The target is a cupin domain protein from Micrococcaceae.

Target sequence: MHLTIAELDQMVAQEWAKASASNNGRSAIAVLKDGRLRHTLITLLTGCKMNDHEKPESATLQVLRGTIVVSWGGESKTIEHGGLYVLPDAIHNVVAIEDSAFLLTSLAG

Starting antibody Fv, with heavy (HC) and light (LC) chains each numbered sequentially: VH: QVQLQQSGAELVRPGASVTLSCKASGYIFTNSNMHWVKQTPVHGLEWIGTINAFTGGAAYNQKFKGKAILTAGKSSSTAYMELRSLTSEDSAVYYCTGPRDPIQYWGQGTLVTVSA VL: DVVMTQTPLSLPVSLGDQASISCRSSQSLDEVIAKLFLHWYLQKPGQSPNLLIYKASTLASGVPDRFSGSGSGTDFTLKISRVEAEDLGVYFCSQILRHRLTFGGGTKLEIK

Predicted starting complex, target first:
Amino acid sequence: MHLTIAELDQMVAQEWAKASASNNGRSAIAVLKDGRLRHTLITLLTGCKMNDHEKPESATLQVLRGTIVVSWGGESKTIEHGGLYVLPDAIHNVVAIEDSAFLLTSLAG
Amino acid sequence: QVQLQQSGAELVRPGASVTLSCKASGYIFTNSNMHWVKQTPVHGLEWIGTINAFTGGAAYNQKFKGKAILTAGKSSSTAYMELRSLTSEDSAVYYCTGPRDPIQYWGQGTLVTVSA
Amino acid sequence: DVVMTQTPLSLPVSLGDQASISCRSSQSLDEVIAKLFLHWYLQKPGQSPNLLIYKASTLASGVPDRFSGSGSGTDFTLKISRVEAEDLGVYFCSQILRHRLTFGGGTKLEIK
């Protein structure tokens, strides 16, 4: 499967619209499910939080649009447009400080 | 360096409409939202709405739904606010502000005076 | 929607006094969100608002350390340990939740 830049931007716009309609200001759509590998496009509105419950085995976040803050155990990291972050081996949360879209790459179950 | 340059003061009659502009420079316009804020002595600072410069979608304070229409020109890096059906209560200074939290860049303000 | 209530609305002081300004939200917010998006601005006469404190307690660049911010949950406070003439103006707190930017009603710091 190949998504062009235009197609990805269209997905981002559609997911932001869904996030705007949701109670928690978040929307997610699977871009890839292949065996254990997952690519998930997540949108999160300014001032909304996504709790990550348990640490994933291996996961990264890449910010496509906006800016997010990832926090864990008293630590935090701000990730701006284009930044790729390897998620900490700890329970963490994500807050959008701008309307954001990011790609979560992870291994399921 | 981030700059937000607003259009000039407006003197308008009741019932008319006006469009204010805010030209952004010093950052990638489509990467951040733009906020519009009204200031009067009576109400202080009031958030009008926020435009997502990437999608063109806007969120509004319920008080200003139908009064304000927010749009953005991506190629010109300019945000616009149309104020409709003006009354004396719309006389205010209007700011654009952003690009990202914490909000620290404000336009110079546009004075709108609605007078018969 | 969240309403931000500032007190007092007017705060007359003498130079050198300590000053304290309160900002309270109308509803309980998530603790992370409340602190992360609680900001303070100073608007001097004839100027646009200027960021003074962000994330409830972090001083913006160039802001002197006589300013401090504190608080959590619904209640936040800005303090000036020793008021100087350049501190006069109107102070605003702000909060963001789900796109919605809200401001306190303002506190005018003025000479007695």
């Amino acid at each position: 499967m190949h998504l062009t830049i235009a197609e990805l931007d269209q997905m981002v716009a559609q997911e932001w619209a869904k996030a705007s309609a949701s109670n928690n200001g978040r929307s997610a759509i699977a871009v890839l499910k292949d065996g254990r590998l997952r690519h998930t496009l997540i949108t999160l509105l300014t001032g909304c939080k996504m709790n990550d419950h348990e640490k994933p085995e291996s996961a990264t976040l890449q910010v496509l649009r906006g800016t997010i803050v990832v926090s864990w155990g008293g630590e935090s990291k701000t990730i701006e447009h284009g930044g790729l972050y390897v998620l900490p081996d700890a329970i963490h949360n994500v807050v959008a400080i701008e309307d954001s879209a990011f790609l979560l790459t992870s291994l399921a179950g | 360096q981030v700059q937000l340059q607003q259009s000039g003061a407006e003197l308008v009659r009741p019932g008319a409409s006006v469009t204010l502009s805010c030209k952004a420079s010093g950052y990638i316009f489509t990467n951040s939202n733009m906020h519009w804020v009204k200031q009067t002595p009576v109400h202080g600072l009031e958030w009008i709405g926020t435009i997502n410069a990437f999608t063109g979608g806007a969120a509004y304070n319920q008080k200003f739904k139908g009064k304000a229409i927010l749009t953005a020109g991506k190629s010109s890096s300019t945000a616009y606010m149309e104020l409709r059906s003006l009354t004396s209560e719309d006389s205010a200074v209007y700011y654009c502000t952003g690009p990202r939290d914490p909000i620290q860049y404000w336009g110079q303000g546009t004075l709108v005076t609605v007078s018969a | 929607d969240v309403v931000m209530t500032q007190t007092p609305l007017s705060l007359p002081v003498s130079l050198g006094d300590q000053a304290s300004i309160s900002c309270r939200s109308s509803q309980s917010l998530d603790e992370v969100i409340a602190k992360l998006f609680l900001h303070w601005y100073l608007q001097k006469p004839g100027q646009s608002p200027n960021l003074l404190i962000y994330k409830a307690s972090t001083l913006a660049s160039g802001v002197p350390d006589r300013f401090s911010g504190s608080g959590s949950g619904t209640d936040f406070t800005l303090k000036i340990s020793r008021v100087e003439a350049e501190d006069l103006g109107v102070y605003f707190c702000s909060q963001i939740l789900r796109h919605r930017l809200t401001f306190g009603g303002g506190t005018k710091l003025e000479i007695k």

The structures and binding effects described here may be plausible, but all are computed rather than measured.

The first variant, HC S32→Q in CDR-H1, leaves predicted affinity about the same. Serine and glutamine both only graze target E98, so the extra length finds no new partner. The starting design remains the incumbent.

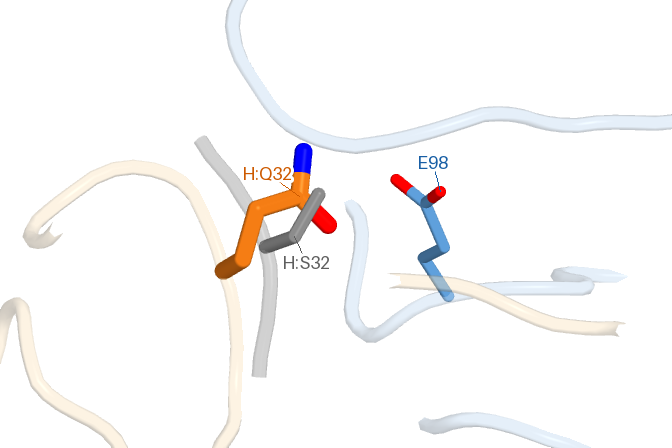
HC S32→Q beside target E98, with the old side chain gray, the new one orange and target residues blue. The close-ups each come from a single predicted structure, whose polar contacts are dashed; some don't hold up in repeat predictions, and the text doesn't count them.

With LC L97→N in CDR-L3, the modelled interaction gets stronger. Neither side chain does more than brush the target, but the neighboring LC R98 moves its backbone hydrogen bond from target T46 to G47, and HC R100 gains a salt bridge to target E98. The benefit may therefore be indirect, through how the loop sits. This variant becomes the incumbent.

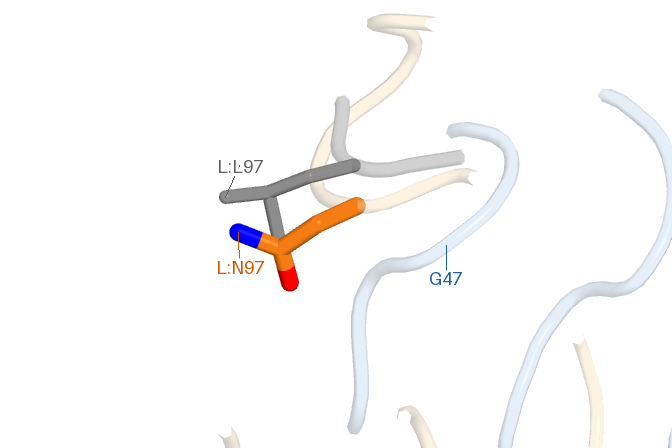
LC L97→N next to target G47.

LC H99→R, in the same loop, makes little difference to computed binding. Arginine keeps the backbone bond to target T46, reaches target S20 and L45, and turns a hydrogen bond with target D99 into a salt bridge. Meanwhile HC R100 loses its bridge to target E98, perhaps cancelling the gain. The swap is set aside.

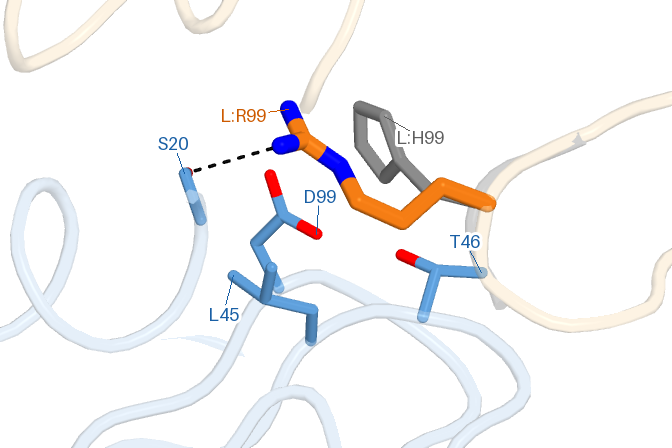
LC H99→R with target S20, L45, T46 and D99.

The calculation is indifferent to LC I96→L. Both isomers rest against target T46, which apparently accepts either aliphatic shape. The incumbent stands.

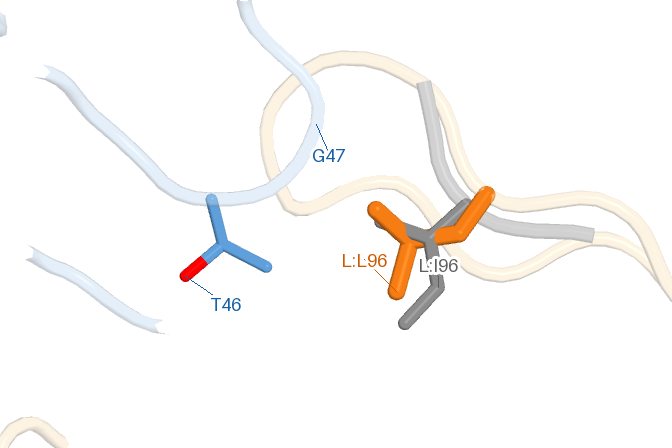
LC I96→L near target T46 and G47.

After LC D30→Y in CDR-L1, predicted affinity decreases sharply. The aspartate forms a salt bridge with target K49, which a bulky, neutral tyrosine cannot reproduce. That loss is a likely cause, although the variant yields no reliable binding geometry to inspect. Aspartate stays.

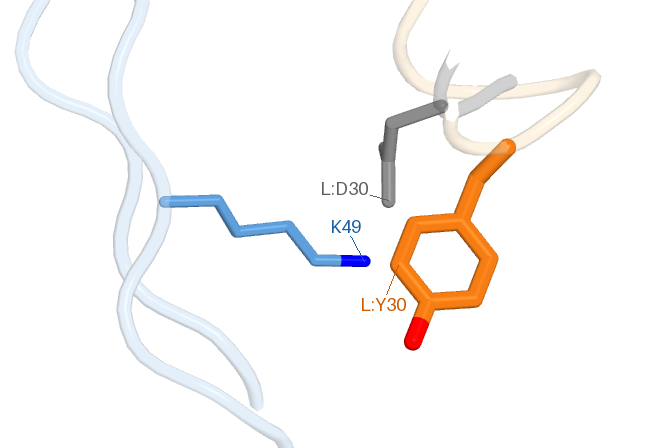
LC D30→Y, overlaid on the earlier design's pose, with target K49.

Pairing LC D30→N with LC F37→L is strongly disfavored by the calculation. Again the antibody cannot be placed with confidence. Asparagine removes the charge facing target K49, while leucine removes a ring lying against target G47, V95 and I97. Either could be responsible, and neither is kept.

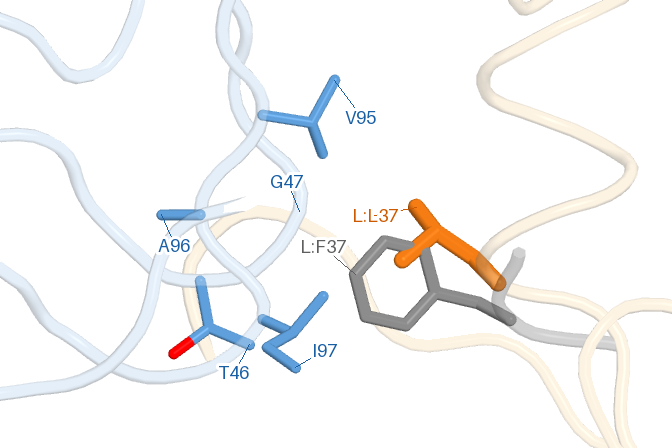
LC F37→L with target T46, G47, V95, A96 and I97.

When LC R98→H and LC H99→R come together, computed binding goes up. Histidine preserves the backbone bond to target G47 and the packing against target C48, while the new arginine adds contacts with target S20 and L45. Since LC H99→R alone changes little, the histidine seems to matter, by itself or in combination, perhaps by avoiding adjacent positive charges. Both swaps enter the incumbent.

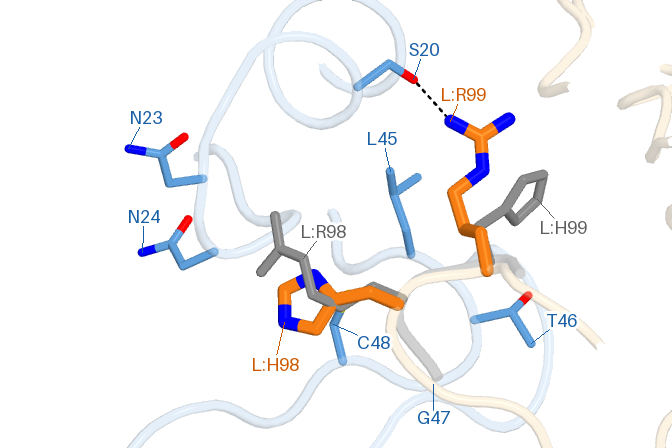
LC R98→H and H99→R among target S20, N23, N24 and L45 through C48.

LC A56→I in CDR-L2 leaves the modelled interaction essentially unchanged. Neither residue makes lasting contact with the target, so the added hydrophobic bulk has no partner there. Alanine is retained.

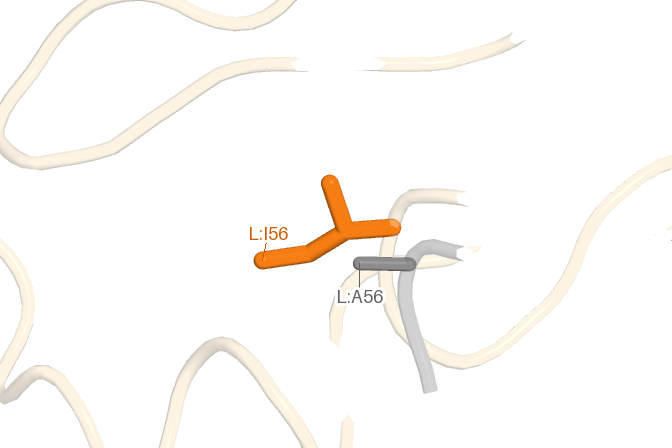
LC A56→I, with no target residue close enough to draw.

The next variant combines HC D101→S and P102→L in CDR-H3 with LC I96→L, and predicted affinity increases. HC L102 takes over from the aspartate against target I97, and HC S101 hydrogen-bonds to target E80. Covering an isoleucine with leucine and removing a negative charge near glutamates both make chemical sense, though neither is tested separately. LC L96, neutral on its own earlier, still meets target T46. All three carry forward.

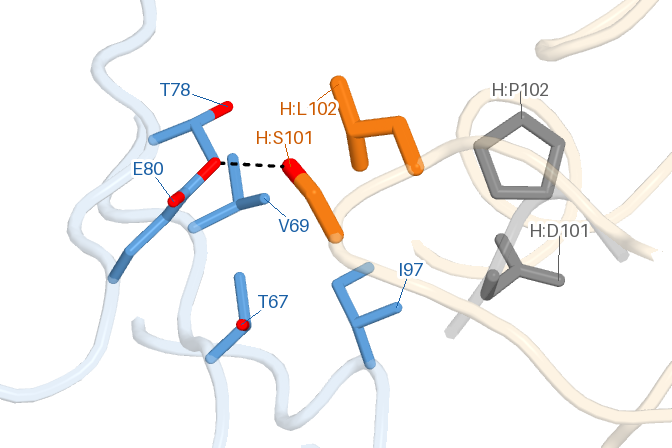
HC D101→S and P102→L near target T67, E80 and I97, with the old binder overlaid on the new pose.

HC G57→D, HC I103→H and LC N97→V are together favored by the calculation. The aspartate gives CDR-H2 a new hydrogen bond to target S20, whereas HC H103 has no steady target contact and LC V97 only skims target G47. Elsewhere, HC S32 settles against target E98, and HC N33 gains a backbone hydrogen bond to that glutamate and packing with target T46. The credit cannot be divided, and the trio joins the incumbent.

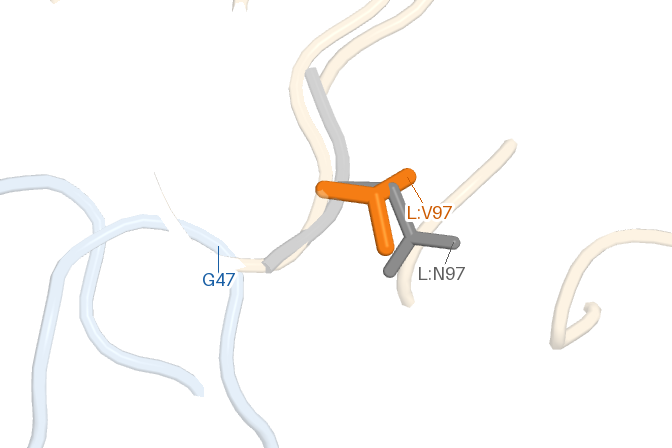
LC N97→V beside target G47.

With HC N52→Q, HC S101→R and LC V32→P, the modelled interaction gets much weaker. Glutamine retains the contacts with target W16 and D99, and proline still touches target N93. Arginine gains a salt bridge to target E80 but gives up serine's hydrogen bonds to target E98. That trade may be costly, though proline could also strain CDR-L1. The variant is dropped.

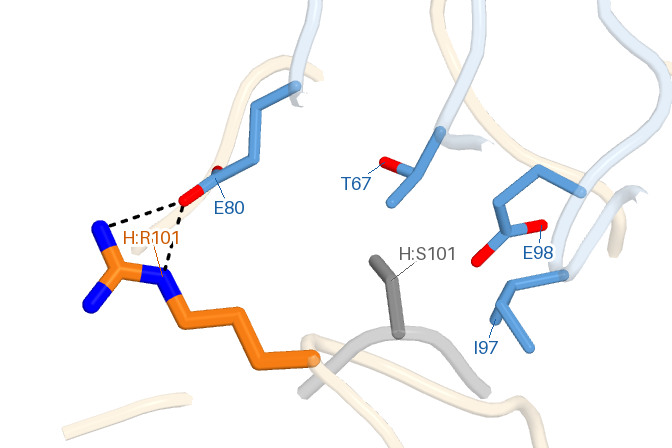
HC S101→R with target T67, E80, I97 and E98.

For HC S32→T, HC N33→S and LC D30→G, computed binding goes down steeply. Threonine hardly reaches target E98, and HC S33 keeps only a hydrogen bond to target D99 out of asparagine's network with target T46, E98 and D99. Glycine abolishes the salt bridge to target K49. Losses on both chains probably add up, and the incumbent holds.

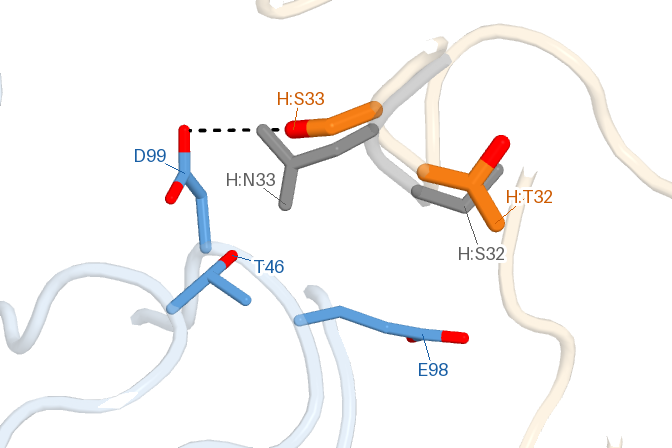
HC N33→S and S32→T facing target T46, E98 and D99.

Combining HC F54→K, LC I33→P and LC L96→F greatly decreases predicted affinity. No trustworthy pose emerges, so only the old contacts offer clues. Lysine replaces a ring nestled against target D9, W16 and R65, and may repel that arginine. Proline replaces an isoleucine spanning target G47 to K49 and V95, and phenylalanine may crowd target T46. None is adopted.

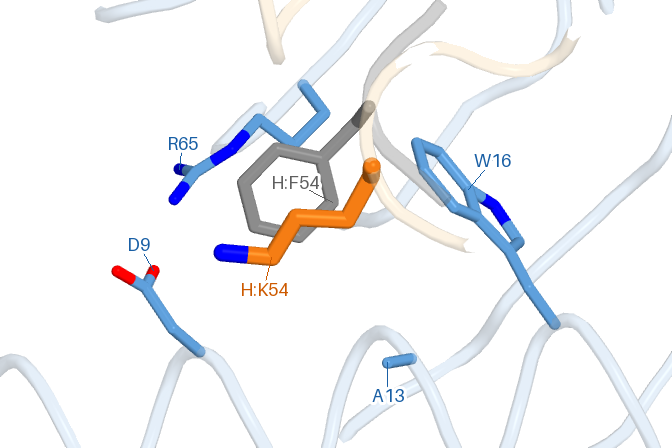
HC F54→K with target D9, A13, W16 and R65.

A variant carrying HC N33→S, LC L36→Y and LC R99→N is heavily disfavored by the calculation. Serine again thins the CDR-H1 network. Tyrosine finds a hydrogen bond to target S76 but leaves the hydrophobic target V95 and I97. LC N99 keeps just the backbone bond to target T46, losing target S20, L45 and D99. Any of these could contribute, and the incumbent is unchanged.

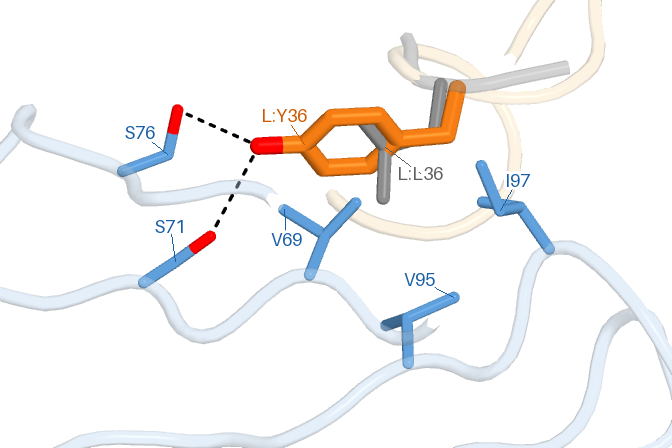
LC L36→Y among target V69, S71, S76, V95 and I97.

HC F54→H with HC P99→F makes the modelled interaction weaker. Histidine still meets target D9, W16 and R65, and the new phenylalanine scarcely engages the target, though LC F37 loses target V95. The contacts give no clear explanation; a more polar ring or a reshaped CDR-H3 could be involved. Both swaps are discarded.

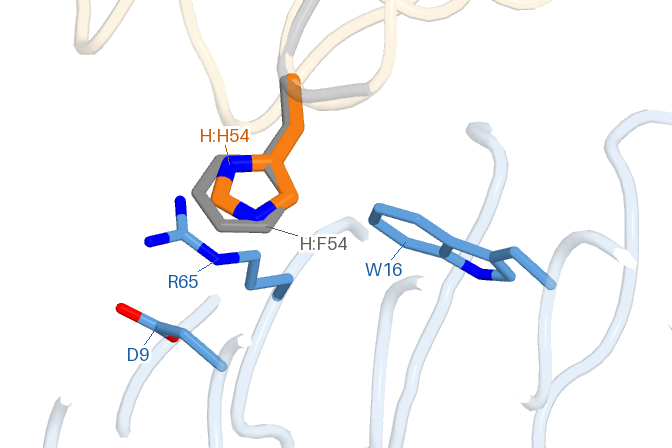
HC F54→H against target D9, W16 and R65.

The best design overall is thus the tenth variant, with predicted binding far stronger than at the start. It carries HC G57→D, D101→S, P102→L and I103→H, plus LC I96→L, L97→V (by way of asparagine), R98→H and H99→R.

Final sequence: VH: QVQLQQSGAELVRPGASVTLSCKASGYIFTNSNMHWVKQTPVHGLEWIGTINAFTGDAAYNQKFKGKAILTAGKSSSTAYMELRSLTSEDSAVYYCTGPRSLHQYWGQGTLVTVSA VL: DVVMTQTPLSLPVSLGDQASISCRSSQSLDEVIAKLFLHWYLQKPGQSPNLLIYKASTLASGVPDRFSGSGSGTDFTLKISRVEAEDLGVYFCSQLVHRRLTFGGGTKLEIK

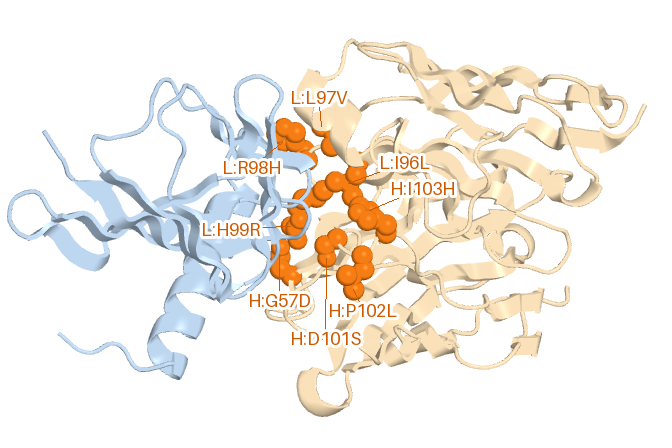
The whole final complex, with the target pale blue, the binder pale orange and side chains that differ from the start as orange spheres.

Against this target, the predictions favor a binder that combines hydrogen bonds to the loops with nonpolar packing on the strands and helix. Target E98 and D99 are served by compact polar residues at HC N33, N52 and S101. CDR-L3 pairs its backbone with target T46 and G47, preferably with histidine at LC 98 and arginine at LC 99, and target K49 calls for an acidic partner at LC 30. Hydrophobic LC I33, L36 and F37 cover the patch around target V95 and I97, while aromatic HC F54 lies against target W16 and HC D57 reaches the nearby target S20. LC 96 takes either isoleucine or leucine.

The clearest thing to avoid is replacing LC D30, since every variant that does so loses much of its computed binding. Shortening HC N33 or LC R99, putting arginine at HC 101, and altering HC F54 or the hydrophobic CDR-L1 residues are also disfavored, though only ever seen alongside other swaps. Simply enlarging a peripheral residue, as at HC 32 or LC 56, brings no predicted gain.